Designing a minibinder for a bacterial HTH merR-type domain-containing protein

The surface that the binder covers on this bacterial HTH merR-type domain-containing protein is mostly helical, with aromatic and aliphatic side chains set among polar groups and short loops. All structures and outcomes described here are computed, and none is measured in an experiment.

Target sequence: MTIKEVSEKYGITQDTLRYYERVGMIPPVTRTSSGIRNYNKNDLAWVQQSINMRNFLDRFDVQEVLKNNRLTSTQIIEDVFSLL

Starting binder, 85 residues: PKAREALAELKRREELLKASAKRPSPEGAQALREVVEGADIEDPLVAMFLGHYLAVAEEAVRSGDQERFGIGLLGIRYVVYEQAQ

The predicted pose of the binder on its target:
Amino acid sequence: MTIKEVSEKYGITQDTLRYYERVGMIPPVTRTSSGIRNYNKNDLAWVQQSINMRNFLDRFDVQEVLKNNRLTSTQIIEDVFSLL
Amino acid sequence: PKAREALAELKRREELLKASAKRPSPEGAQALREVVEGADIEDPLVAMFLGHYLAVAEEAVRSGDQERFGIGLLGIRYVVYEQAQ
Repeated sequence: MTIKEVSEKYGITQDTLRYYERVGMIPPVTRTSSGIRNYNKNDLAWVQQSINMRNFLDRFDVQEVLKNNRLTSTQIIEDVFSLL
Repeated sequence: PKAREALAELKRREELLKASAKRPSPEGAQALREVVEGADIEDPLVAMFLGHYLAVAEEAVRSGDQERFGIGLLGIRYVVYEQAQ
């Protein structure tokens, strides 16, 4: 499954999917021999896990930070510790 | 019950982990490793998630990457919390 197909299926932008991989929210995605992303079943499980984690973290403004390529707020981490 | 204990262990190490989130440290990564190992997760999919987030946190110590350490820490805490419910 291509990144465009995954983006359409899960309602996530292609840039967000690339960001998840860059920051380690998703491990490196399976690629073809030519280097094109080809999401397998395991890669899609990681996509779903990342959505679930993002939804859990919404209340701490972490989604905006992740979407903007910024995870600089120790307050978000402190709020997660206080909640849990 | 092991997930509940792992969650409690995260709480006991809270100040070390917060400090490591600001400046990734070997001590912070070791604390996360002990939490993940103590959770003793049998579900292979959940174990795979935890193993990855731990690897991200450990790599972040070597690179000094706050963002990646934060992702690893938050991923571990999320999974342990969910398993403890």

At the start, binder helix 1 lies against target Ile77, Glu78 and Phe81, helix 3 covers target Trp46 and Gln49, and helix 4 stretches from target Tyr19 and Val23 to Phe56 and Leu84. Each step modifies the best design so far, called the reference, and is judged against it. Residues belong to the binder unless marked as the target's.

Step 1 puts glutamine in place of Leu45 and glutamate in place of Met48. The calculation favors the pair, which enters the reference. Glu48 rests on target Trp46 as methionine does, and its carboxylate adds a hydrogen bond to target Asn42. Gln45 only grazes target Ala45, where leucine has no steady contact. The new bond is a plausible cause, though neither replacement is tested alone.

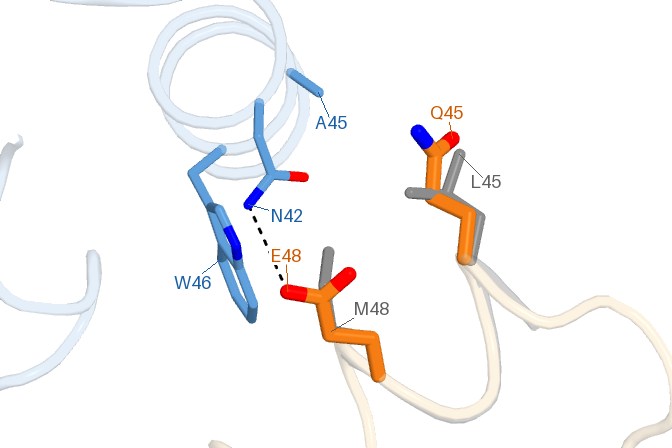
Glu48 and Gln45 near target Asn42, Ala45 and Trp46, with old side chains gray, new ones orange and target residues blue. Throughout, dashed lines are the polar contacts of just the one model drawn; only those that persist from model to model count as bonds in the text.

Step 2, methionine in place of His52, is expected to hurt, so histidine stays. Both side chains lie against target Pro27 and Trp46, but methionine cannot donate histidine's hydrogen bond to the backbone of target Gly24. Its added packing on target Gly24 and Met25 apparently fails to compensate.

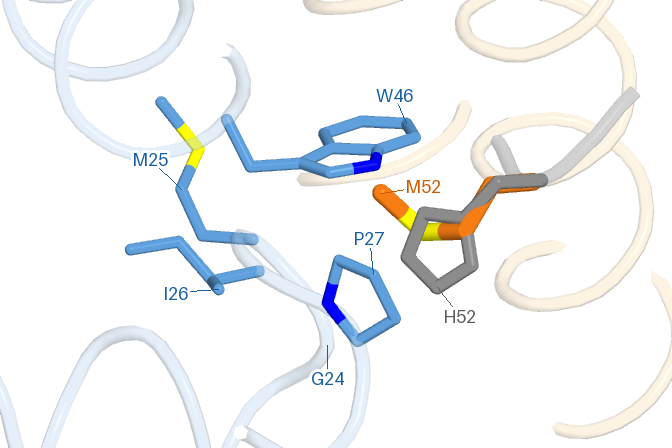
Methionine in place of His52, beside target Gly24, Met25, Pro27 and Trp46.

In step 3, histidine in place of Val79 is favored and carried forward. Valine hardly reaches target Gln49, whereas histidine hydrogen bonds to it. Tyr53 also gains packing on target Met25 and Gln49 and a bond to that methionine's backbone, so the benefit may come from a better connected polar network.

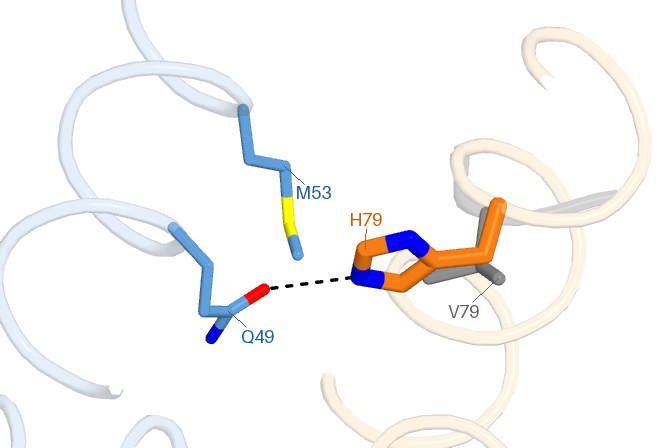
Histidine in place of Val79, with target Gln49 and Met53.

Step 4 tries isoleucine in place of Glu14 and leucine in place of Val56, and the calculation disfavors it. The binder shifts: position 14 moves from target Phe81 to Ile76, and Leu56 settles on target Gly24. Lys18 loses target Phe81 and Arg77 its bond to target Val80, which may outweigh the new packing. Neither replacement is kept.

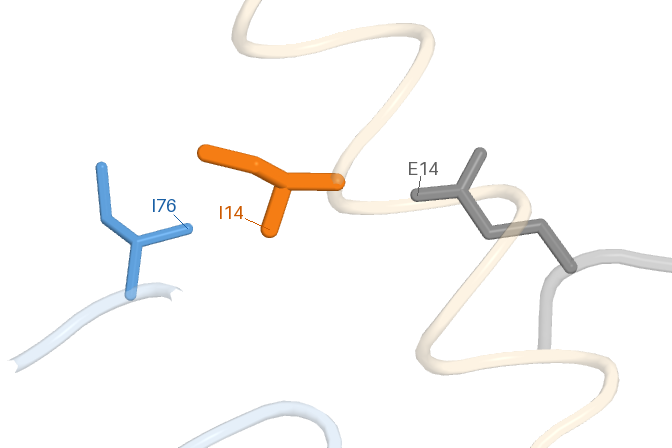
Isoleucine in place of Glu14 near target Ile76, with the old binder laid onto the new pose.

Step 5 combines tyrosine in place of Phe49, methionine in place of Ile71 and arginine in place of Tyr81. The prediction is essentially unchanged, and the reference stands. Tyr49 still covers target Trp46 and Gln49. Met71 retains target Val23 and Met25 but loses target Leu71, while Arg81 retains target Phe56 but loses target Leu84. The surviving contacts seem sufficient.

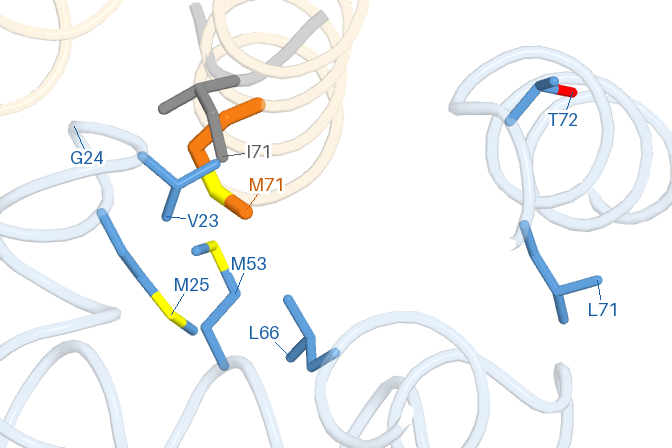
Methionine in place of Ile71, among target Val23, Met25 and Leu71.

Step 6 brings glycine in place of Leu10, tyrosine in place of Glu14 and asparagine in place of Tyr53. It is strongly disfavored and set aside. The binder cannot be placed reliably, so its new contacts are unknown. Asparagine is probably too short to span target Met25, Trp46, Gln49 and Met53 as Tyr53 does, and glycine may weaken helix 1.

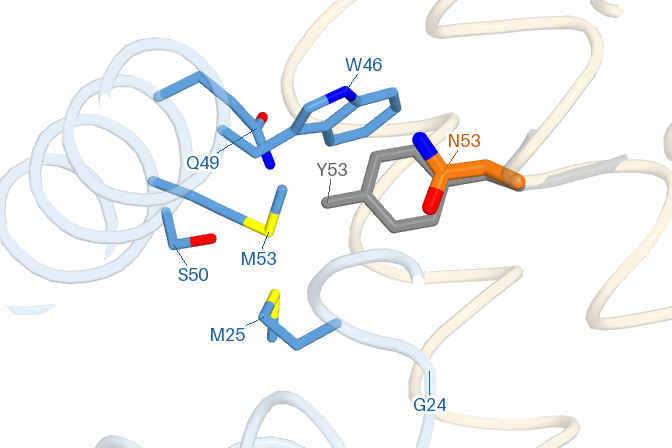
Asparagine in place of Tyr53, laid onto the earlier pose near target Met25, Trp46 and Gln49.

Step 7, with glutamine in place of Glu14, valine in place of Glu48 and arginine in place of Tyr78, is expected to hurt greatly and is dropped. Gln14 stays on target Phe81, but Val48 scarcely meets target Trp46. Arg78 keeps tyrosine's partners, target Asn52, Met53 and Phe56, and even bonds to target Gln49. Placing charge in this largely nonpolar patch may be costly, though the contacts alone do not explain so large a decline.

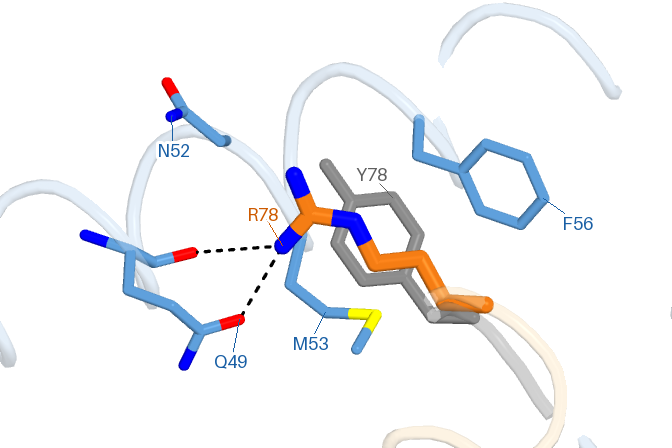
Arginine in place of Tyr78, with target Gln49, Asn52, Met53 and Phe56.

Step 8 sets threonine in place of Tyr53 and valine in place of Leu74. The calculation strongly disfavors the pair, leaving the reference intact. Thr53 holds none of tyrosine's packing or hydrogen bonds, and Val74 reaches target Met53 and Leu57 but no longer target Leu71 or Val80. Both shorter side chains probably leave gaps in the interface.

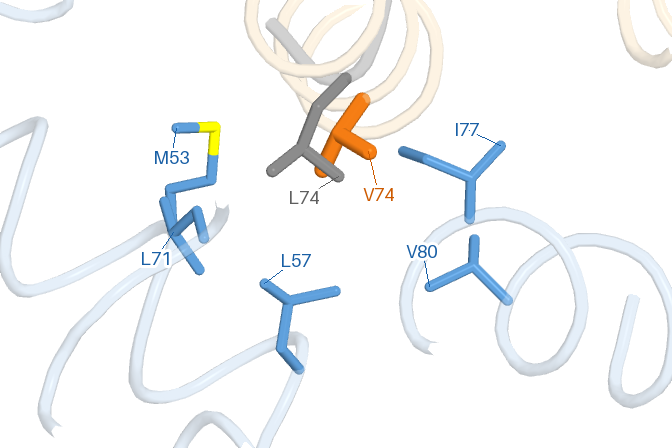
Valine in place of Leu74, among target Met53, Leu57, Leu71 and Val80.

In step 9, arginine in place of Glu48, proline in place of Phe49 and histidine in place of Glu67 are together disfavored and discarded. Arg48 only brushes target Trp46, Pro49 loses target Gln49, and His67 keeps the bond to target Tyr19 without the salt bridge to target Arg70. Proline, lacking a backbone amide hydrogen, may also disturb helix 3.

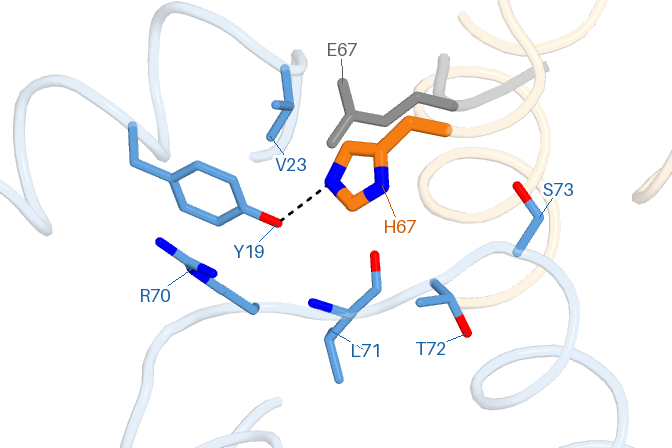
Histidine in place of Glu67, near target Tyr19, Val23 and Arg70.

Step 10, leucine in place of Arg77, is expected to help and joins the reference. Arginine bonds to the backbone of target Val80 and Phe81 and touches target Leu84, while leucine simply leans on target Phe81. Lys18 gains packing on target Glu78. A nonpolar side chain seems to suit this hydrophobic patch well enough to offset the lost bonds.

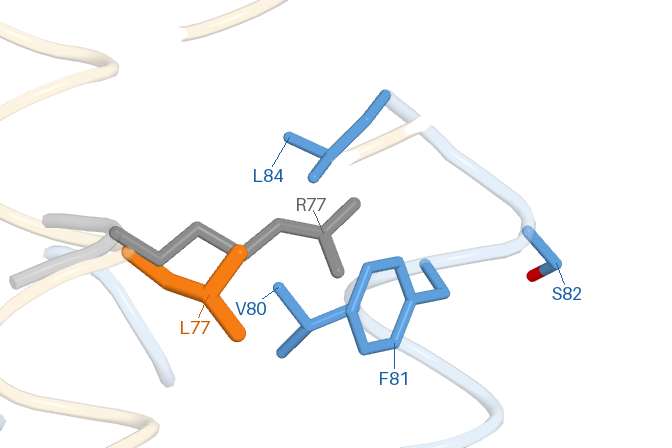
Leucine in place of Arg77, beside target Val80, Phe81 and Leu84.

Step 11 introduces leucine in place of Lys22, tyrosine in place of Phe49 and phenylalanine in place of Tyr81. The calculation is indifferent, and none is adopted. Leu22 loosens the contact with target Thr74, Tyr49 keeps the same partners, and the binder's Phe81 adds target Leu83 to Phe56 and Leu84. The ring exchanges appear conservative.

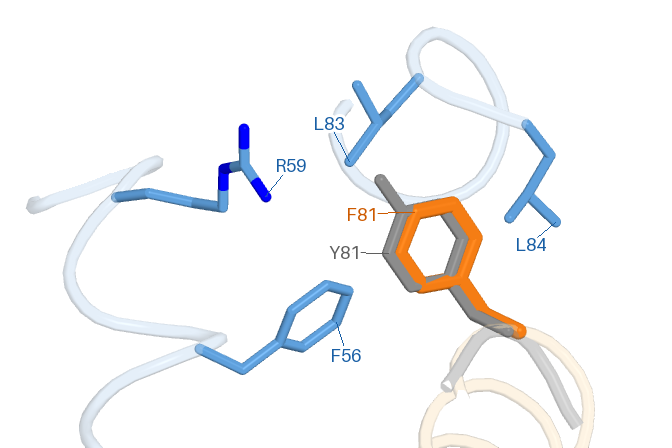
Phenylalanine in place of Tyr81, with target Phe56, Leu83 and Leu84.

In step 12, arginine in place of Gln66 is about neutral, so glutamine remains. A glancing contact with target Thr74 gives way to one with target Ser73, suggesting a peripheral position.

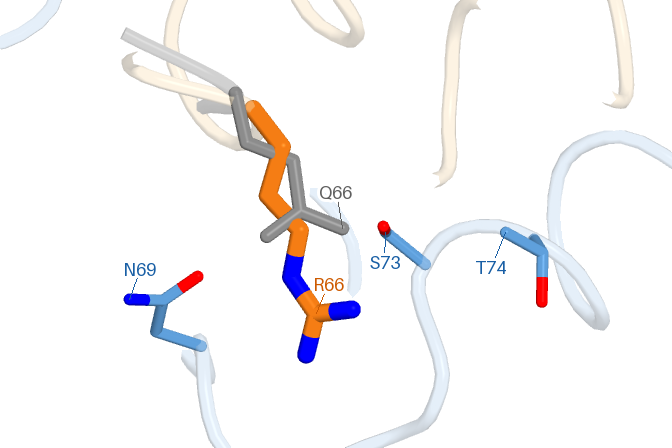
Arginine in place of Gln66, near target Ser73 and Thr74.

Step 13 pairs glutamine in place of Leu17 with lysine in place of Leu77. This is expected to hurt and is not retained. Both leucines rest on target Phe81, but in the shifted pose Gln17 has no stable contact and Lys77 only skims the ring. Glu14 and Lys18 lose it too, consistent with this ring needing nonpolar cover.

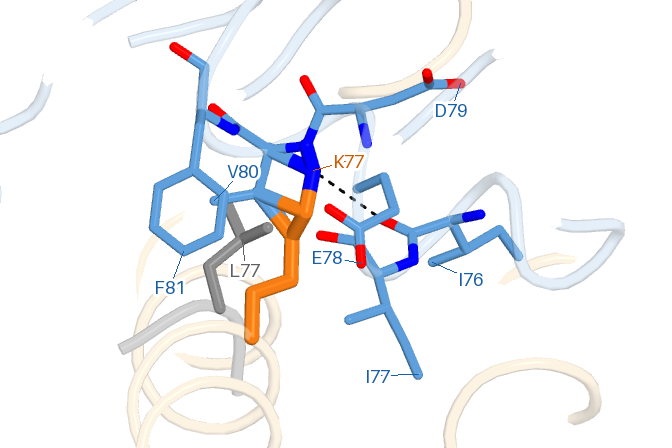
Lysine in place of Leu77 near target Val80 and Phe81, with the old binder laid onto the new pose.

Step 14 uses alanine in place of Glu14, leucine in place of Glu67 and phenylalanine in place of Leu77. The set is favored and becomes the reference. Phe77 extends beyond target Phe81 to target Phe56, Val80 and Leu84, and Ala14 still touches target Phe81. Leu67 keeps target Val23 but gives up polar links to target Tyr19 and Arg70. Broader aromatic packing is a likely contributor, although no replacement is isolated.

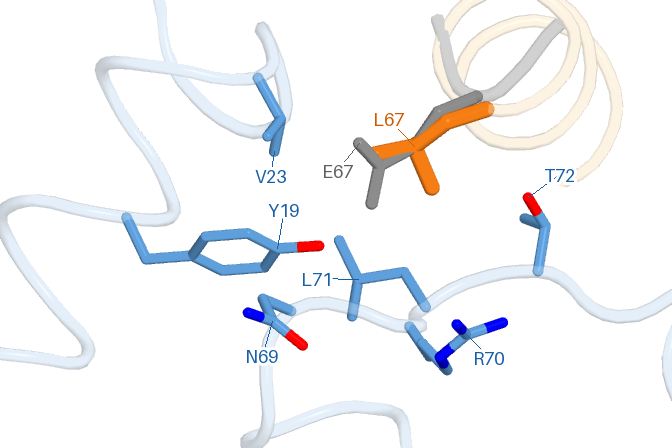
Leucine in place of Glu67, with target Tyr19, Val23 and Arg70.

Step 15 has valine in place of Lys18, leucine in place of Phe49 and asparagine in place of His52. The calculation disfavors it heavily, and the reference holds. Leu49 preserves its partners, but Val18 loses the salt bridge to target Glu78 and packing on target Phe81. Asn52 loses target Pro27 and the bond to target Gly24, the same bond missing in step 2.

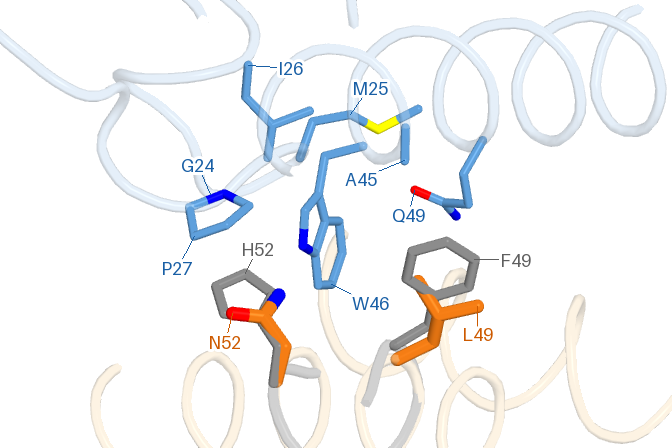
Asparagine in place of His52 and leucine in place of Phe49, near target Gly24, Pro27, Trp46 and Gln49.

In step 16, asparagine in place of both Ala14 and Lys18 is expected to hurt and is left behind. Both positions leave target Phe81, Asn18 meets target Ile76 instead, and the salt bridge disappears. Leu7 and Lys11 also release target Leu84, and Leu17 releases target Phe81, suggesting that helix 1 sits less snugly.

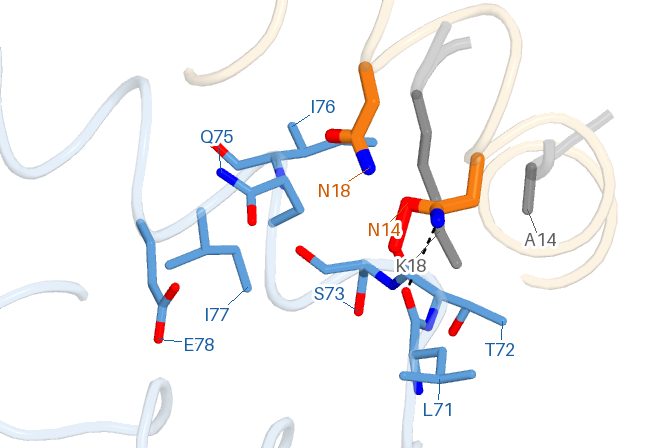
Asparagine in place of Ala14 and Lys18, near target Leu71, Thr72, Ile76 and Glu78.

Step 17 puts phenylalanine in place of Tyr78 and valine in place of His79, with little predicted effect and no change of reference. Phe78 keeps target Asn52, Met53 and Phe56. Val79 forfeits the bond to target Gln49, and Tyr53 loses target Met25. Given step 3, Phe78 may offset a loss, but the contacts do not show how.

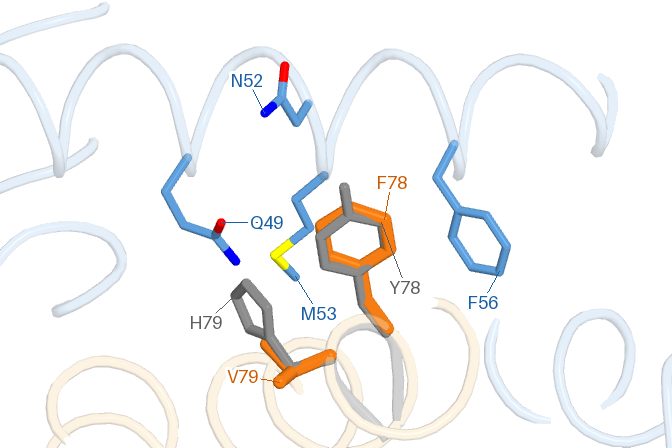
Phenylalanine in place of Tyr78 and valine in place of His79, with target Gln49, Asn52, Met53 and Phe56.

The best design is that of step 14, which the calculation strongly favors over the start. It carries Ala14, Gln45, Glu48, Leu67, Phe77 and His79.

Final sequence: PKAREALAELKRRAELLKASAKRPSPEGAQALREVVEGADIEDPQVAEFLGHYLAVAEEAVRSGDQLRFGIGLLGIFYHVYEQAQ

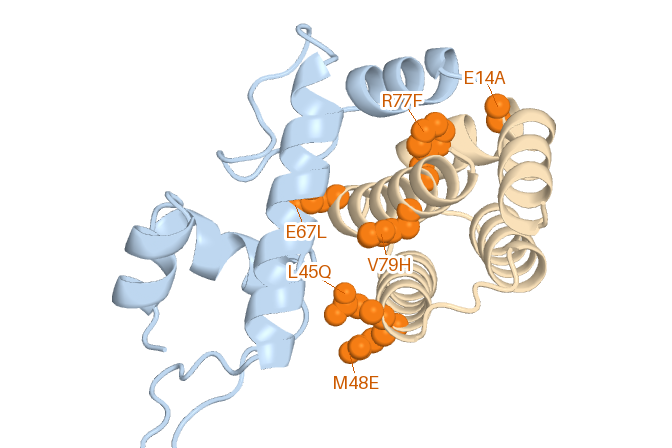
The final complex, with the target pale blue, the binder pale orange and side chains that differ from the start as orange spheres.

The predictions favor nonpolar cover for target Phe81 and its neighbors, supplied by Leu17, Leu73 and leucine or phenylalanine at position 77, with Lys18 pairing with target Glu78 alongside. Across the middle of the interface, the favored designs keep the bulk of Tyr53 and Leu74 and aromatic rings at positions 49 and 78. They also place hydrogen bonds from His52 to the backbone of target Gly24 and, less certainly, from His79 to target Gln49 and Glu48 to target Asn42.

Positions 66, 71 and 81 appear more tolerant. The predictions argue against replacing His52, shortening positions 18, 53 or 74, putting charge at 77 or 78, making position 17 polar, or introducing glycine or proline into the helices, although most of these warnings rest on replacements made in combination.